The surface this nanobody covered had two parts: a helical face carrying aromatic and aliphatic side chains, and neighbouring loops where arginines and a histidine sat among small residues. It belonged to a DUF7146 domain-containing protein from Pseudomonadota.

Here is the target, which may be one domain of that protein: MAQRYLELRSLWPLSEGLRFHPRCPFRPKPWTSYHPALLIAVREGRQLKAVQRIFLDPATARYRMKLMLGRPGAGAWQGEGEGSDTLALAEGFETAAAFTRLNAIRCWASMGARRYAHPRLPDTLRRLILAGDDDAEGRRAVEFAETIYARPGLVIERSFPPGHNDWADVLESMR

And here is the starting nanobody: DVQLQASGGGSVQAGGSLRLSCVASQNLDDDWGLGWYRQVPGSQRERVALIFLDRIKYAGSVEGRFTISRDNAKNSIYLQMNNLKPEDSAVYYCRAFNLGSYWGQGTQVTVSS

Every structure and effect on binding that I describe came from computer prediction, not from measurement at the bench. Residues are numbered sequentially along each chain, without an antibody numbering scheme. Each mutant carried one swap and was compared with the parent, meaning the best design up to that point.

Let's begin in CDR1 with Asp31→Gln, which was predicted to bind more weakly. The aspartate had formed a salt bridge with the target's Arg114 and a hydrogen bond to its His118. The glutamine could not be placed reliably, so the missing negative charge was a plausible cause, but an uncertain one. Asp31 stayed.

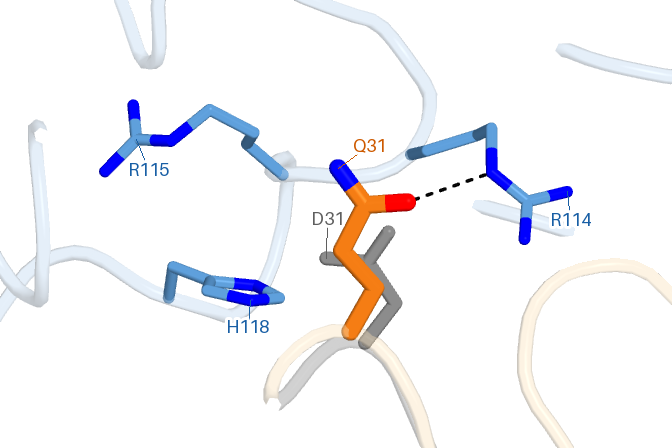
Asp31→Gln, with the old side chain in gray, the new one in orange, and target residues Arg114, Arg115 and His118 in blue. Here and below, any dashes link polar atoms that lie close in one sampled model; a bond that most other predictions lack is treated as absent in the text.

In CDR3, Phe97→Tyr was expected to enhance affinity. The phenylalanine had rested against Phe144 and Thr147 on the target's helix. Tyrosine kept the contact with Phe144 and added a hydrogen bond to the backbone of target Arg140, while packing shifted elsewhere. Its hydroxyl probably supplied a polar anchor without sacrificing the ring. This mutant became the parent.

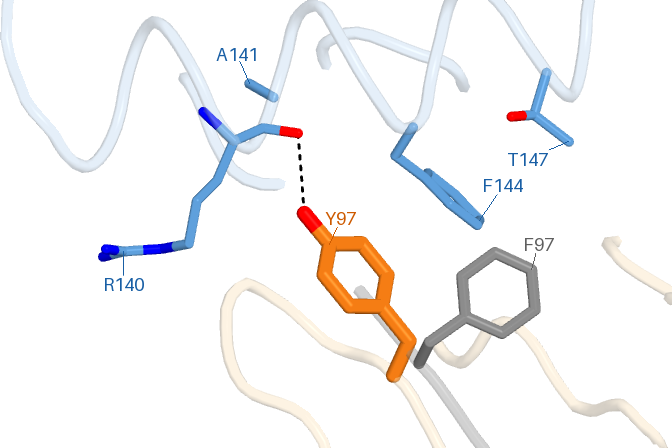
Phe97→Tyr beside target residues Arg140, Ala141, Phe144 and Thr147.

Asp54→Thr, in CDR2, was predicted to destabilize the complex. The aspartate had made a salt bridge with target Arg120, whereas threonine found no lasting partner, and the binder's Leu50 lost touch with target Ile148. A neutral hydroxyl apparently could not replace the charge pair, and the swap was dropped.

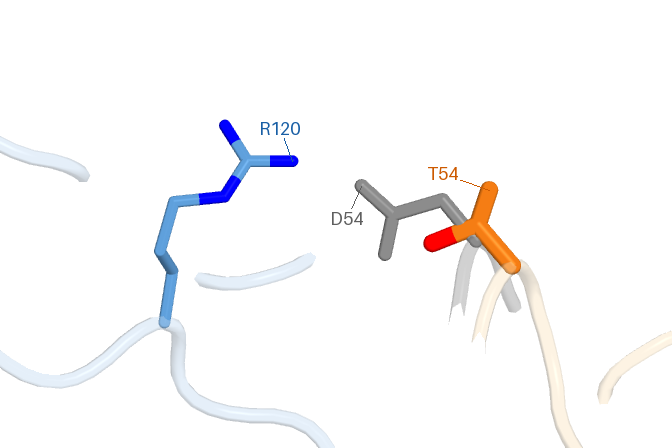
Asp54→Thr with the target's Arg120.

Back in CDR1, Asp30→Gly left predicted binding about the same. Both residues only grazed target His118, which suggested that there was little to lose here. The parent kept its aspartate.

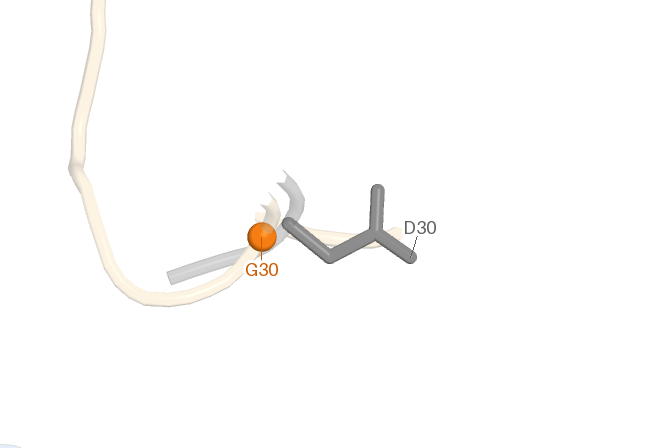
Asp30→Gly, with no target residue near enough to be drawn.

The CDR3 mutant Leu99→Glu was predicted to bind far worse. Leucine had lain against the target's Ala113 and Arg114, with a backbone hydrogen bond to Arg140. Glutamate still touched Arg114 and even formed a salt bridge with it, but the other contacts disappeared. A new charge pair, it seemed, could not pay for displacing a well-seated hydrophobic residue. Leu99 remained.

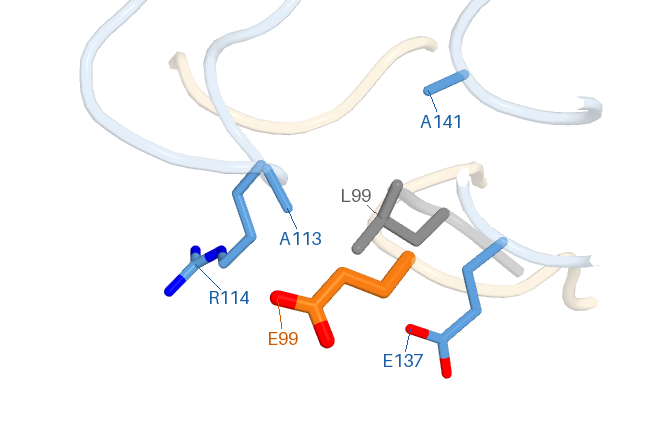
Leu99→Glu among target residues Ala113, Arg114, Glu137 and Ala141.

Next door, Gly100→Thr was expected to help. Glycine had made no consistent contact, and threonine merely brushed target Arg140, so the contacts did not really explain the gain. Replacing a flexible glycine may have steadied CDR3. The swap joined Tyr97 in the parent.

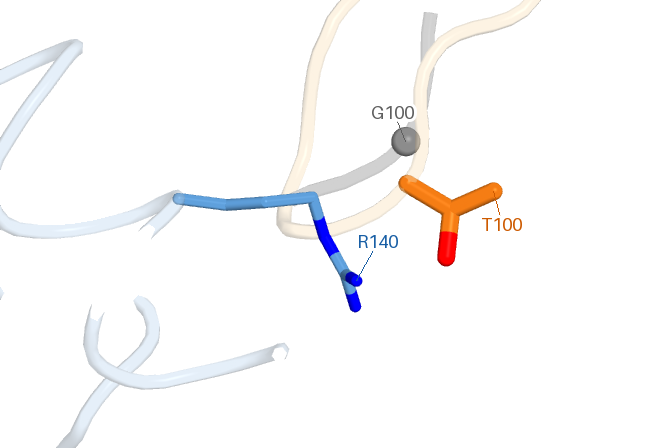
Gly100→Thr with the target's Arg140.

With Lys57→Ser in CDR2, the nanobody was predicted to bind more weakly. The long lysine had packed against target Ile148 and hydrogen-bonded to the backbone of Ile148 and Ala150. Serine only skimmed target Thr147, and the binder's Asn98 came away from target Arg114. In this parent, the lysine's reach appeared useful, and it was retained.

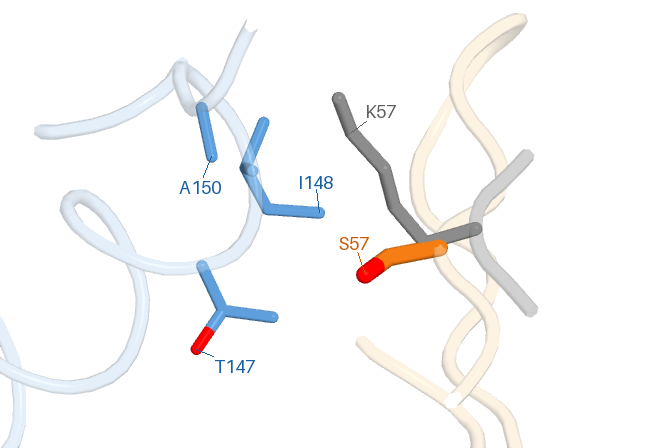
Lys57→Ser near target residues Thr147, Ile148 and Ala150.

Leu50→Met, also in CDR2, was expected to reduce affinity. Leucine had touched the target's Phe144 and Ile148. Methionine kept Phe144 but traded Ile148 for Thr147, and the binder's Asp31 stopped packing against target His118. Both side chains are hydrophobic, so the branched shape of leucine perhaps fitted better. The parent was unchanged.

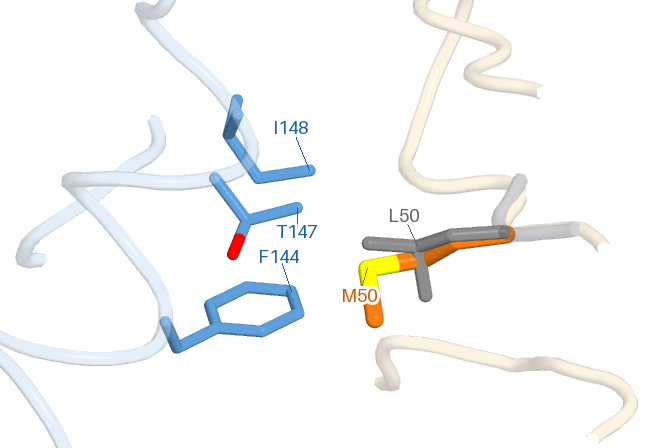
Leu50→Met beside target residues Phe144, Thr147 and Ile148.

Returning to CDR3, Tyr97→Met was expected to hurt. In this parent, tyrosine packed against the target's Arg140 and Phe144 and hydrogen-bonded to the backbone of Arg140 and Ala141. Methionine held only Phe144, and the binder's Arg47, Leu50 and Asn98 also lost contacts. Tyrosine had now outperformed both phenylalanine and methionine, which pointed to the value of a ring bearing a hydroxyl, and it stayed.

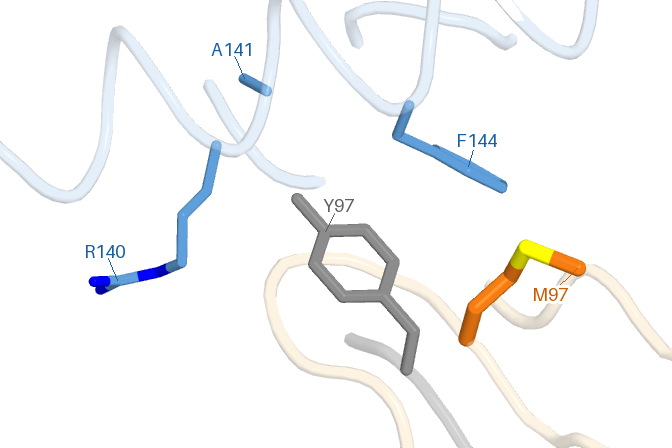
Tyr97→Met with target residues Arg140, Ala141 and Phe144.

The CDR1 mutant Gly33→Trp was predicted to bind more tightly. Glycine had scarcely reached target Phe144. Tryptophan settled against both Phe144 and Ile148 and hydrogen-bonded to the backbone of target Ala117. CDR2 adjusted too: Phe52 gained the target's Ala74, Leu53 its Gly73, and Arg55 its Arg120. Some contacts went, including the hydrogen bond from binder Asp31 to target His118, but filling the space beside the helix presumably outweighed them. Trp33 was carried forward.

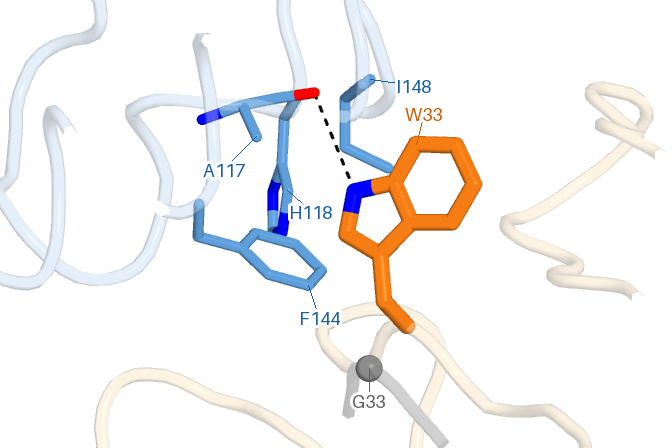
Gly33→Trp among target residues Ala117, His118, Phe144 and Ile148.

Asn98→Asp, in CDR3, was expected to make little difference. Aspartate preserved the packing against target Arg114 and added a salt bridge to it, while binder Lys57 lost its hydrogen bond to the backbone of target Ala150. These changes may have cancelled, or the bridge may have barely repaid the cost of shedding water. Asn98 stayed.

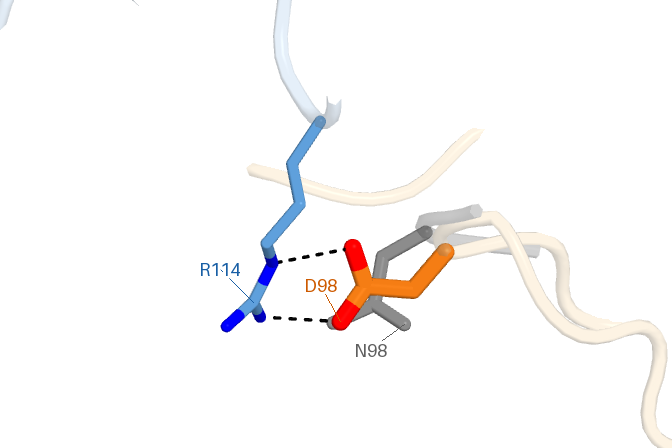
Asn98→Asp with the target's Arg114.

In CDR2, Phe52→Leu was predicted to destabilize the complex severely. The ring had spanned the target's Gly73, Ala74 and His118, but leucine reached only His118, and binder Trp33 lost its hydrogen bond to target Ala117. Hydrophobicity alone seemed insufficient where a broad, flat side chain had linked separate loops. The swap was discarded.

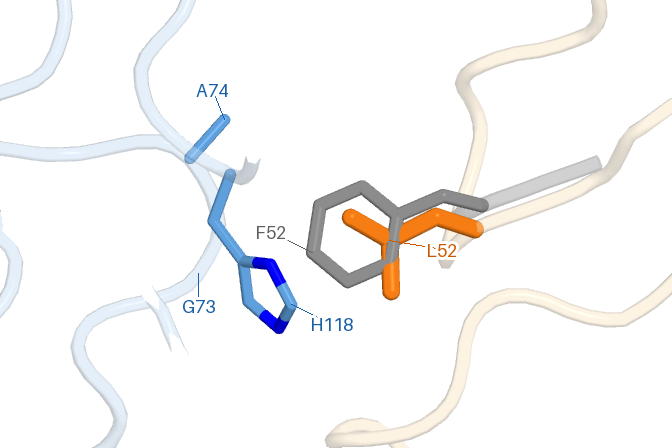
Phe52→Leu beside target residues Gly73, Ala74 and His118.

Lys57→Ser then came up again, now in the parent carrying Trp33, and was predicted to bind better. As before, the lysine's contacts with target Ile148 and Ala150 gave way to a faint touch, here on Thr147 and Ile148. Binder Trp33 also lost its hydrogen bond to target Ala117, and binder Arg95 its contact with target Phe144. These losses did not explain the gain. Perhaps, with tryptophan covering Ile148, holding a flexible lysine in place was no longer worth the cost. Ser57 entered the parent, a reminder that one swap can fare differently in different backgrounds.

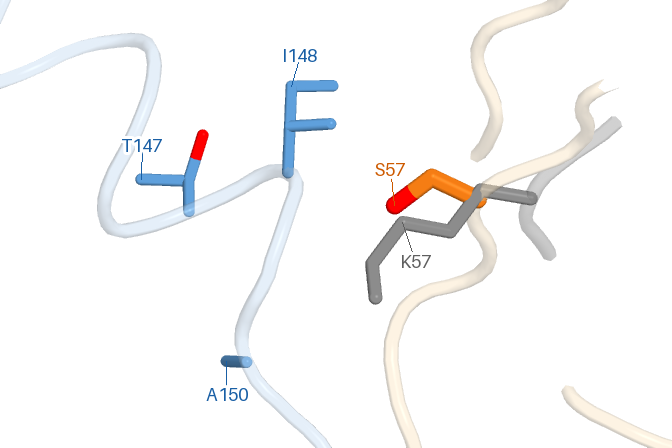
Lys57→Ser with target residues Thr147, Ile148 and Ala150.

Phe52→Gln was expected to reduce affinity sharply. Like leucine, glutamine kept target His118 but gave up Gly73 and Ala74. Among other shifts, binder Arg55 lost its hydrogen bond to the backbone of target Ala117. Failure to span the loops again looked like the cause, and Phe52 was kept.

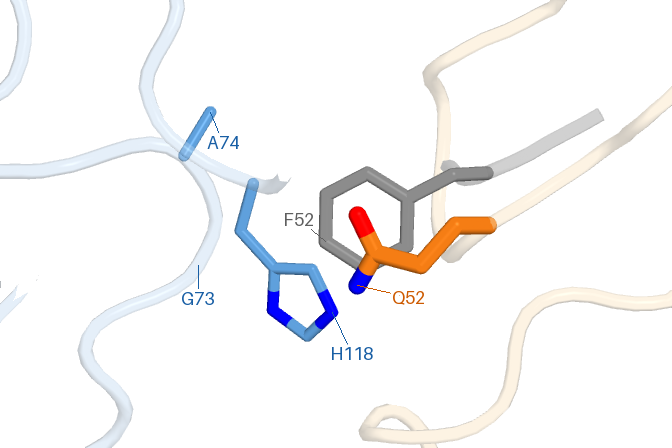
Phe52→Gln near target residues Gly73, Ala74 and His118.

At the same position, Phe52→Trp was predicted to bind worse. Tryptophan preserved the contacts with the target's Gly73, Ala74 and His118, which may be why it cost less than leucine or glutamine. However, the binder's neighbouring Leu53 came off Gly73, suggesting that the larger ring crowded the site. Phenylalanine remained.

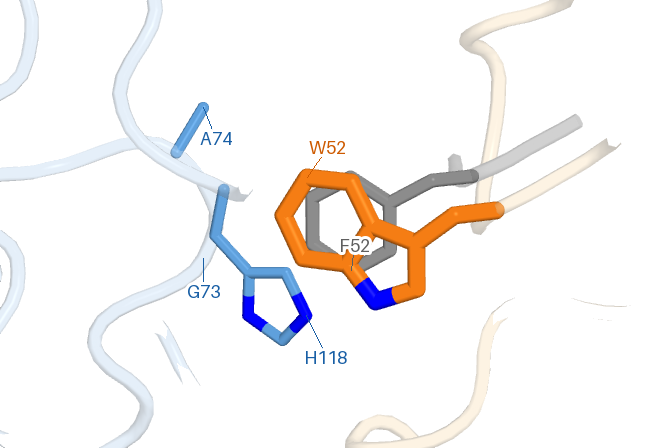
Phe52→Trp with target residues Gly73, Ala74 and His118.

That left Gly33→Trp/Lys57→Ser/Phe97→Tyr/Gly100→Thr as the best design overall. It was predicted to bind far better than the starting nanobody, and its interface was modelled with confidence.

Here is its sequence: DVQLQASGGGSVQAGGSLRLSCVASQNLDDDWWLGWYRQVPGSQRERVALIFLDRISYAGSVEGRFTISRDNAKNSIYLQMNNLKPEDSAVYYCRAYNLTSYWGQGTQVTVSS

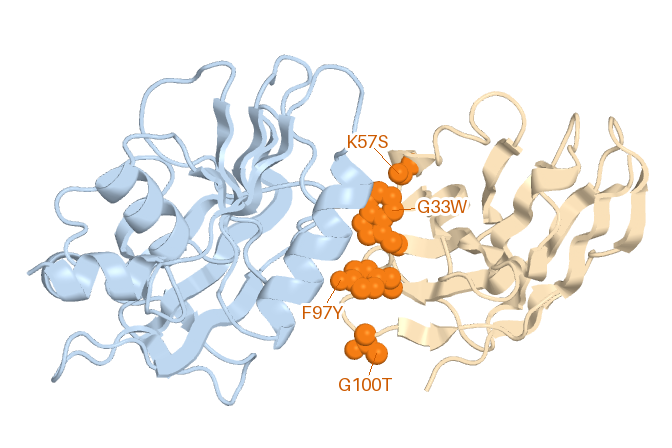
The whole final complex, with the target in pale blue, the binder in pale orange, and side chains that differ from the start as orange spheres.

So what did this target want from a binder? On the helix, around target Phe144 and Ile148, the predictions favored hydrophobic cover from the binder's Trp33, branched Leu50 and Tyr97. The hydrogen bonds first made by Trp33 and Tyr97 were absent from the final model, making their packing the more consistent feature. Across the target's loops, the predictions favored a phenylalanine-sized ring at binder position 52, and beside target Ala113, a nonpolar leucine at 99.

They also favored acidic side chains at binder positions 31 and 54, although of these only Asp54 kept its salt bridge in the final model, beside binder Arg55 and its hydrogen bonds to the target's backbone. Threonine was preferred to glycine at 100, where it eventually hydrogen-bonded to target Arg114, and serine was preferred at 57 only once Trp33 was present. The changes to avoid, by these predictions, were neutralizing those aspartates, putting methionine at 50 or 97, enlarging the ring at 52 and, above all, removing that ring or trading Leu99 for an acidic residue.